Tuning a minibinder against the CID domain of C337.03

The binder covers a mostly helical surface on the CID domain of UPF0400 protein C337.03 from Schizosaccharomyces pombe, where aromatic, polar and charged side chains lie close together. Every structure and every effect on binding described here is computed rather than measured.

Target sequence: MALTPDTVSSKLATLNETQESITGIAHWVMFHKRYADEIVQIWLEALYESSSNKKLLLLYLLNEVVQQSRVKKISEYIDAVSPYVVNSVADAYASVPASIKTKIKYVFDVWCQRGIFSKEILLSLQERFNNAE

Starting binder, 66 residues: QSFYYEVNSPEYKERKAEFLKLLEKMPELKEDFLEFIEEAEKEGDTKGLNAMFDIFMEELKELLNQ

Each mutant is made from the current lead, initially the starting binder, and compared with it. Residues belong to the binder unless identified as the target's.

Would isoleucine in place of both Ala51 and Met52, in helix 4, make the binder better? Prediction: probably not; it looks worse. Isoleucine's branching suits helices less well, but neither design has a reliable placement on the target, so contacts offer no explanation.

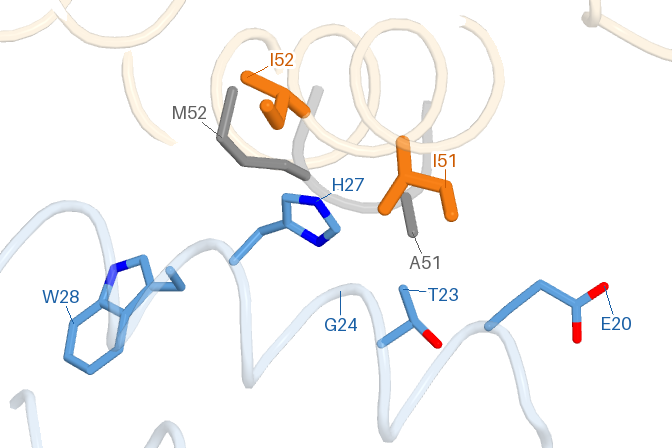
Isoleucine in place of Ala51 and Met52 near target Glu20, His27 and Trp28, with old side chains gray, new ones orange and target residues blue. Dashes in these pictures mark polar contacts in a single prediction; only those that persist from model to model count as bonds in the text.

What verdict describes the binding consequence of glutamine in place of Lys47 and threonine in place of Glu59? Prediction: decline. Helix 4 loses two charges, but the binder's position remains uncertain, and so does the cause.

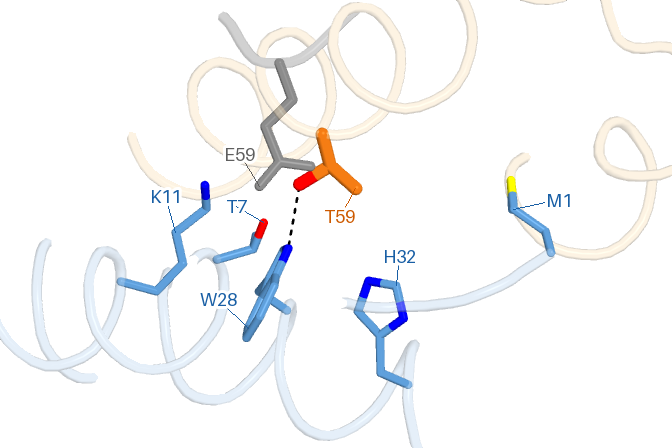
Threonine in place of Glu59, with target Lys11, Trp28 and His32.

Is the effect on affinity of tryptophan in place of Leu29 positive, negative or null? Prediction: about null. The large ring in helix 3 does not settle how the binder docks, and the starting design remains the current lead.

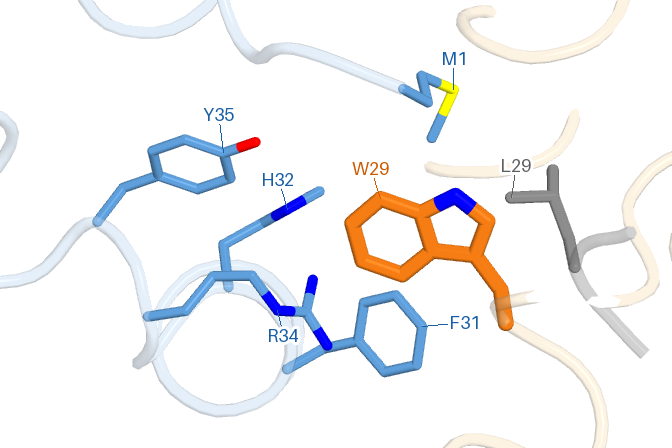
Tryptophan in place of Leu29, with target Met1, Phe31 and Tyr35.

Does the mutant with lysine in place of Ala51 and tyrosine in place of Phe56 bind worse than the current lead? Prediction: yes, worse. Both substitutions make helix 4 more polar, but there is no dependable complex to show whether that matters.

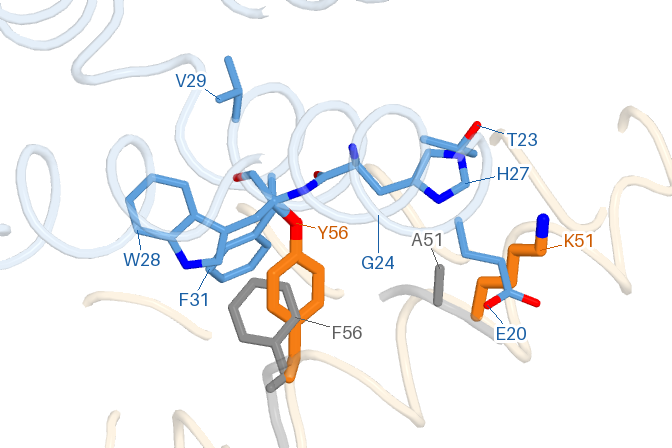
Lysine in place of Ala51 and tyrosine in place of Phe56, with target Glu20, Trp28 and Phe31.

Would tyrosine in place of Phe36, in helix 3, make the binder better? Prediction: probably, yes. The binder now docks convincingly. Tyr36 lies against target His27, Met30 and Phe31, and hydrogen bonds to target Lys72 and to both the side chain and backbone of target His27. The only addition is a hydroxyl, which likely fixes the ring in position. This mutant becomes the current lead.

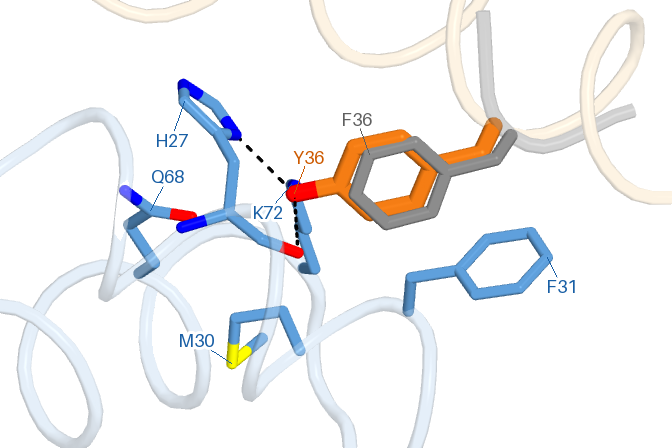
Tyrosine in place of Phe36, with target His27, Met30, Phe31 and Lys72.

What happens to binding with tryptophan in place of Asp32 and asparagine in place of Tyr36? Prediction: decline, and a large one. In the current lead, Asp32 touches target Phe31 and forms a salt bridge with target Arg34. Helix 3 loses both that charge and the tyrosine ring, and the docking becomes uncertain. Either substitution could be responsible.

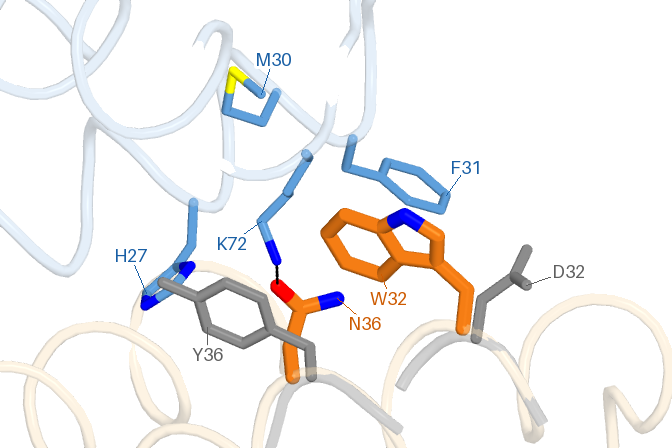
Tryptophan in place of Asp32 and asparagine in place of Tyr36 near target His27 and Phe31, with the old binder overlaid on the new pose.

Is the effect on affinity of leucine in place of Phe33 and methionine in place of Phe56 positive, negative or null? Prediction: slightly positive. Leu33 keeps its predecessor's contact with target Phe31. Met56 also touches that ring but gives up target Met1, Trp28 and His32, while Ile55 gains target Gly24. Slimmer side chains may let helices 3 and 4 settle differently. Both substitutions carry forward.

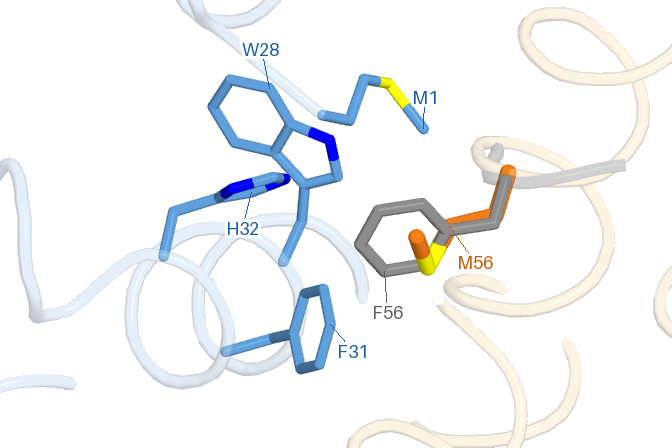
Methionine in place of Phe56, with target Met1, Trp28, Phe31 and His32.

Does the mutant with aspartate in place of Ile55 bind worse than the current lead? Prediction: yes, far worse. Ile55 nestles among target Lys11, Gly24, Ile25 and Trp28, whereas the mutant has no reliable placement. Burying a short, charged group in this largely nonpolar spot is probably costly, despite the nearby lysine.

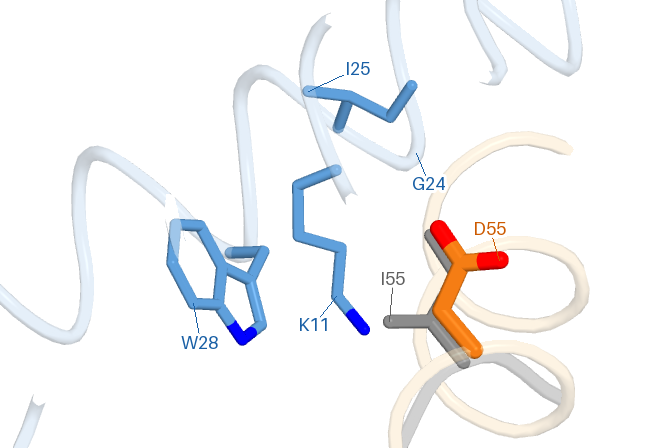
Aspartate in place of Ile55, with target Lys11, Gly24, Ile25 and Trp28.

Would valine in place of Tyr36 make the binder better? Prediction: probably not; it looks far worse. The complex is no longer well defined. Valine's side chain cannot hydrogen bond to target His27 and is probably too short to cover target Met30 and Phe31.

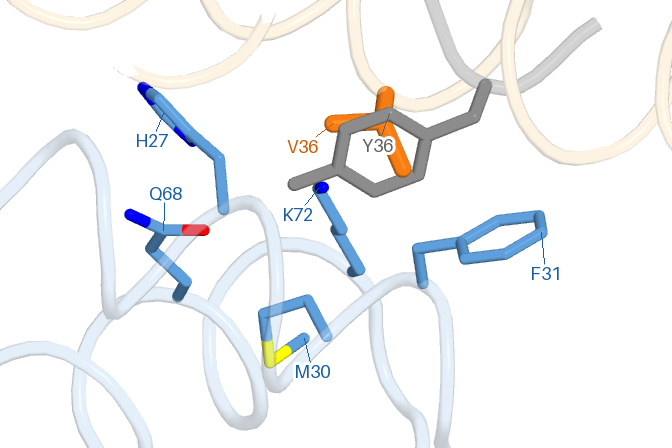
Valine in place of Tyr36, with target His27, Met30 and Phe31.

What verdict describes the binding consequence of phenylalanine in place of Met52? Prediction: improvement, and a large one. Met52 touches only target His27, while Phe52 also reaches target Trp28 and Phe31. A rigid, flat ring on helix 4 seems to fit this aromatic cluster better than a flexible chain. This mutant becomes the current lead.

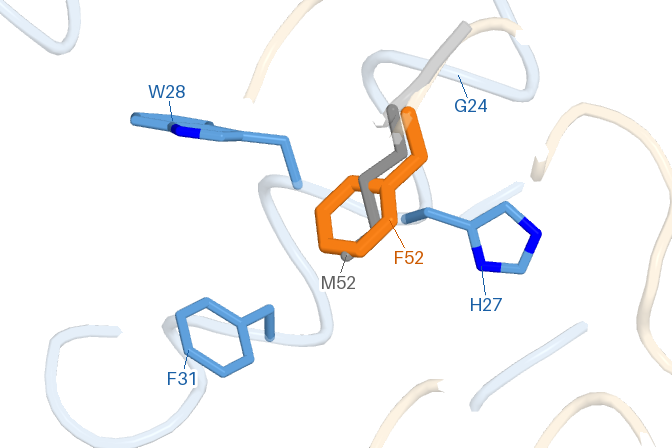
Phenylalanine in place of Met52, with target His27, Trp28 and Phe31.

Is the effect on affinity of serine in place of Gly48, in helix 4, positive, negative or null? Prediction: strongly negative. Gly48 only grazes target Thr23, Gly24 and His27. Serine presses against that threonine and hydrogen bonds to the histidine, but Asp45 loses its salt bridge to target Lys72, and Lys47 leaves target Gln19 and Thr23. Even a small side chain may displace the helix here, outweighing the new contacts.

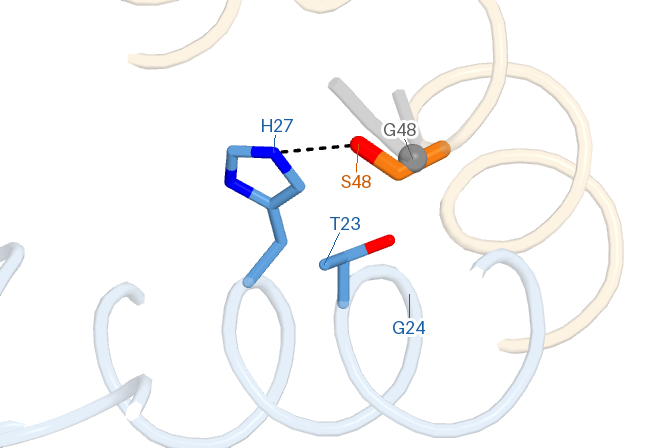
Serine in place of Gly48, with target Thr23, Gly24 and His27.

Does the mutant with alanine in place of Thr46 bind worse than the current lead? Prediction: no, slightly better. Thr46 brushes target His27, while alanine makes no lasting contact. Lys47 trades target Gln19 and Thr23 for a salt bridge with target Glu20, although Asp45 loses its bridge to target Lys72. The new pairing may help, as may alanine's preference for helices. Ala46 is kept.

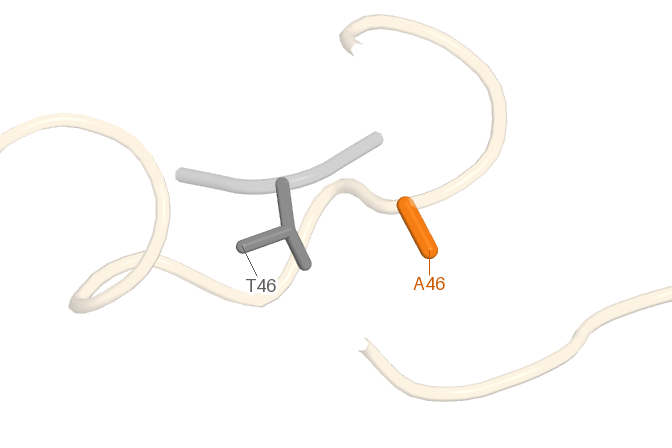
Alanine in place of Thr46, with the old binder overlaid on the new pose.

Would phenylalanine in place of each of Tyr36, Leu49 and Met56 make the binder better? Prediction: probably not; it looks far worse. Phe36 covers the same target residues but loses the hydrogen bonds to target His27. Phe49 still touches that histidine, and Phe56 meets target Trp28, Phe31 and His32. Salt bridges form to target Lys72, while the one to target Glu20 breaks. The missing hydroxyl is a plausible cause, though this mutant does not isolate it.

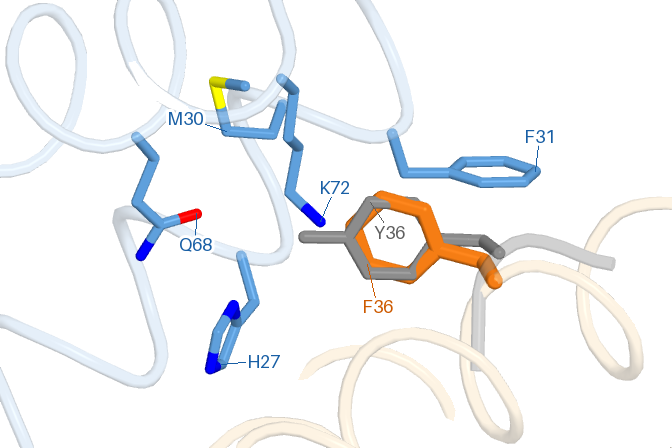
Phenylalanine in place of Tyr36, with target His27, Met30 and Phe31.

What happens to binding with phenylalanine in place of Tyr36 and glutamine in place of Phe52? Prediction: decline, a steep one. The docking becomes unreliable. The mutant lacks both the hydroxyl that bonds to target His27 and the ring that meets target His27, Trp28 and Phe31, and both losses may contribute.

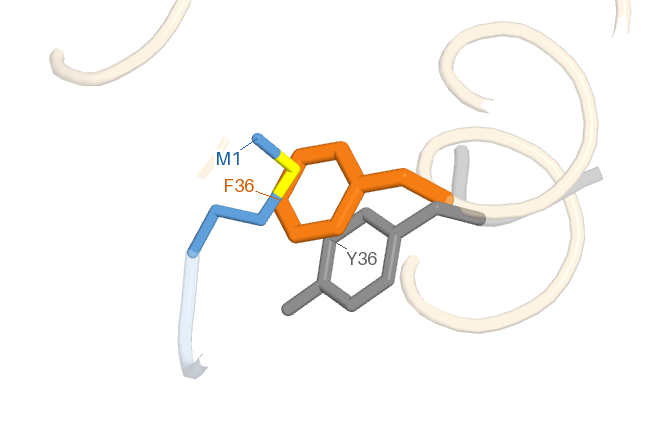
Phenylalanine in place of Tyr36, with target Met1 drawn and the old binder overlaid on the new pose.

Is the effect on affinity of valine in place of Leu29 and threonine in place of Phe52 positive, negative or null? Prediction: strongly negative. In the current lead, Leu29 touches target Met1 and Phe52 sits against the target's aromatic cluster. With both shortened, no convincing complex forms. Losing the ring is the likelier cause, although valine may share the blame.

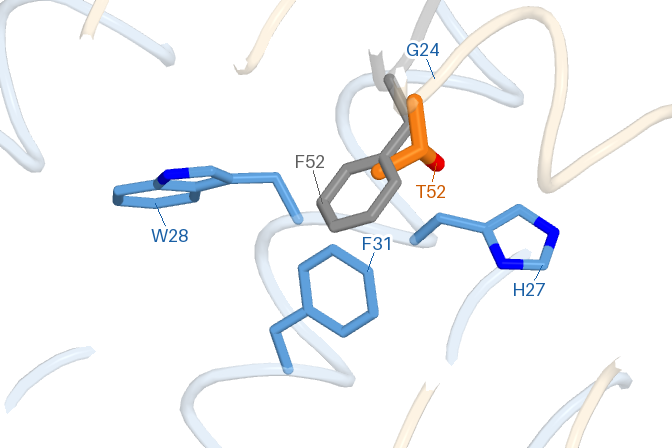
Threonine in place of Phe52, with target His27, Trp28 and Phe31.

Does the mutant with glutamate in place of Lys25 and leucine in place of Glu43 bind worse than the current lead? Prediction: no, slightly better. Position 25, in helix 2, makes no lasting target contact either way. Glu43, in helix 3, skims target Gln68, Val71 and Lys72, whereas leucine rests against that glutamine, perhaps tightening this edge. Both substitutions carry forward.

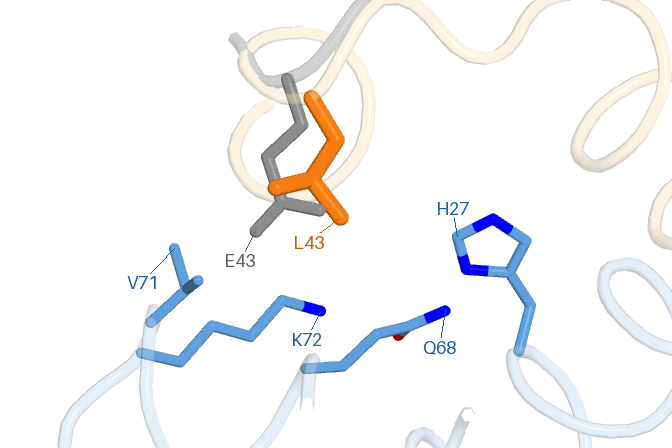
Leucine in place of Glu43, with target Gln68, Val71 and Lys72.

Would leucine in place of Val7, asparagine in place of Ala40 and phenylalanine in place of Leu60 make the binder better? Prediction: probably, yes. Positions 7 and 60, in helices 1 and 4, have no persistent target contact before or after. In helix 3, Ala40 scarcely reaches target His27 and Lys72, but asparagine hydrogen bonds to the lysine. Leu43 shifts from target Gln68 to that same lysine, and Asp45 moves its hydrogen bond from target Thr23 to target His27. These polar contacts may explain the gain, but no single substitution can be credited. All three are kept.

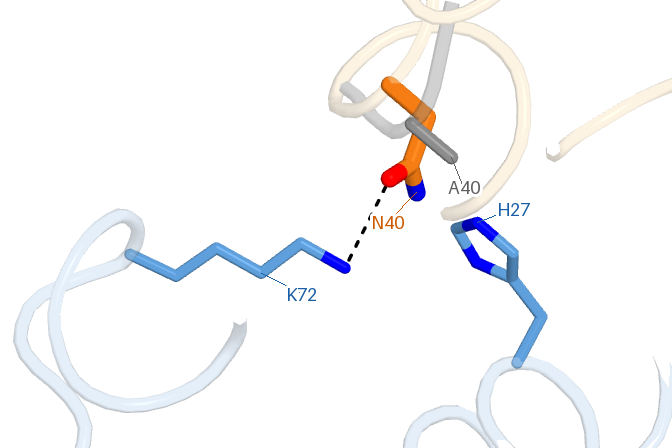
Asparagine in place of Ala40, with target His27 and Lys72.

What verdict describes the binding consequence of lysine in place of Ala17? Prediction: none, or nearly so. Neither side chain engages the target from this spot in helix 2, which likely explains the result. The current lead stands.

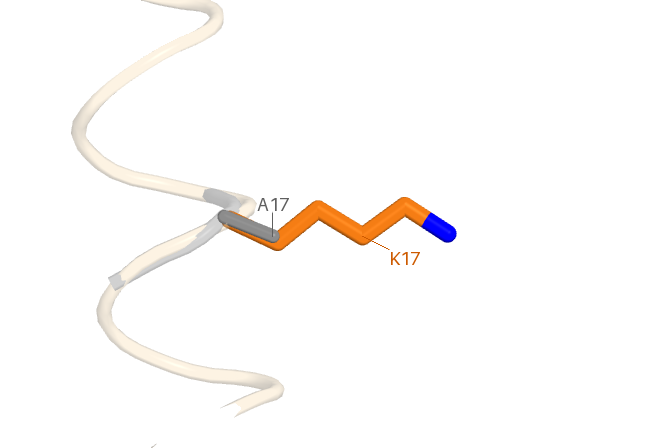
Lysine in place of Ala17, with no target residue near enough to draw.

Is the effect on affinity of glutamate in place of Asn40 and tyrosine in place of Ile55 positive, negative or null? Prediction: strongly negative. Glu40 replaces the hydrogen bond to target Lys72 with a salt bridge, and Tyr55 adds target Ile25 to isoleucine's contacts. However, Tyr36 loses its bond to the backbone of target His27, and Leu43 leaves target Val71 and Lys72. Either larger side chain might push the binder out of its earlier fit.

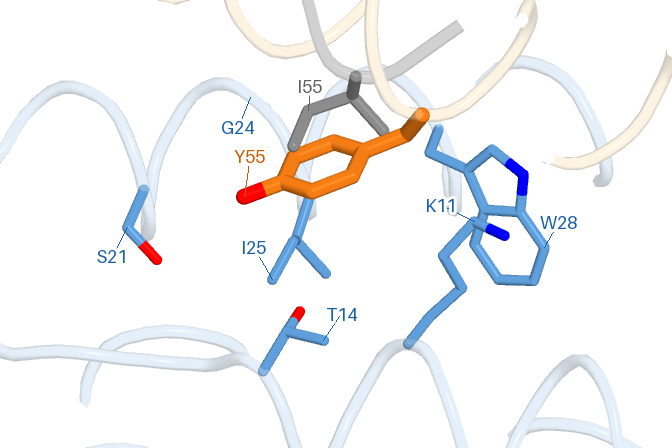
Tyrosine in place of Ile55, with target Lys11, Gly24, Ile25 and Trp28.

The best design overall is the mutant that introduces Leu7, Asn40 and Phe60, and it inherits Glu25, Leu33, Tyr36, Leu43, Ala46, Phe52 and Met56. It has a confidently modelled interface and is predicted to bind far better than the starting binder.

Final sequence: QSFYYELNSPEYKERKAEFLKLLEEMPELKEDLLEYIEENEKLGDAKGLNAFFDIMMEEFKELLNQ

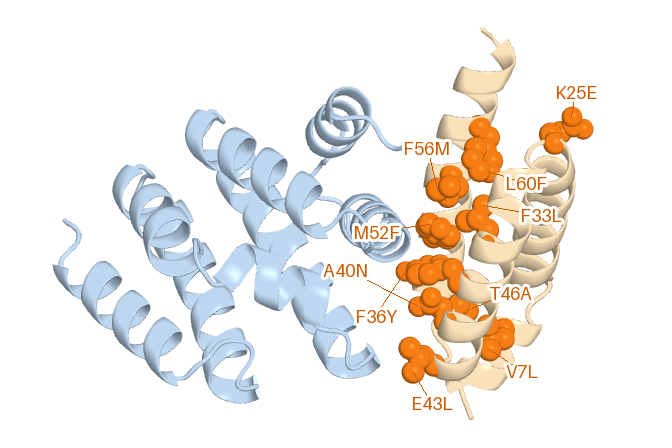
The final complex, with the target pale blue, the binder pale orange and side chains that differ from the start as orange spheres.

The predictions favor a binder that grips target His27, Trp28, Met30 and Phe31 with two rings: tyrosine at 36, for its hydrogen bonds as well as its packing, and phenylalanine at 52. Beside them, they favor nonpolar isoleucine at 55 against target Lys11, Gly24 and Trp28, and glycine at 48. In supporting roles, less directly tested, Asp32 and Leu33 flank target Phe31, polar Asn40 and nonpolar Leu43 meet target Lys72, Asp45 bonds to target His27, and Glu59 pairs with target Lys11. The predictions disfavor losing the hydroxyl or ring at 36, aspartate at 55, serine at 48 and, judging from combined substitutions, smaller polar residues at 52. They also caution against adding contacts at the expense of the existing fit.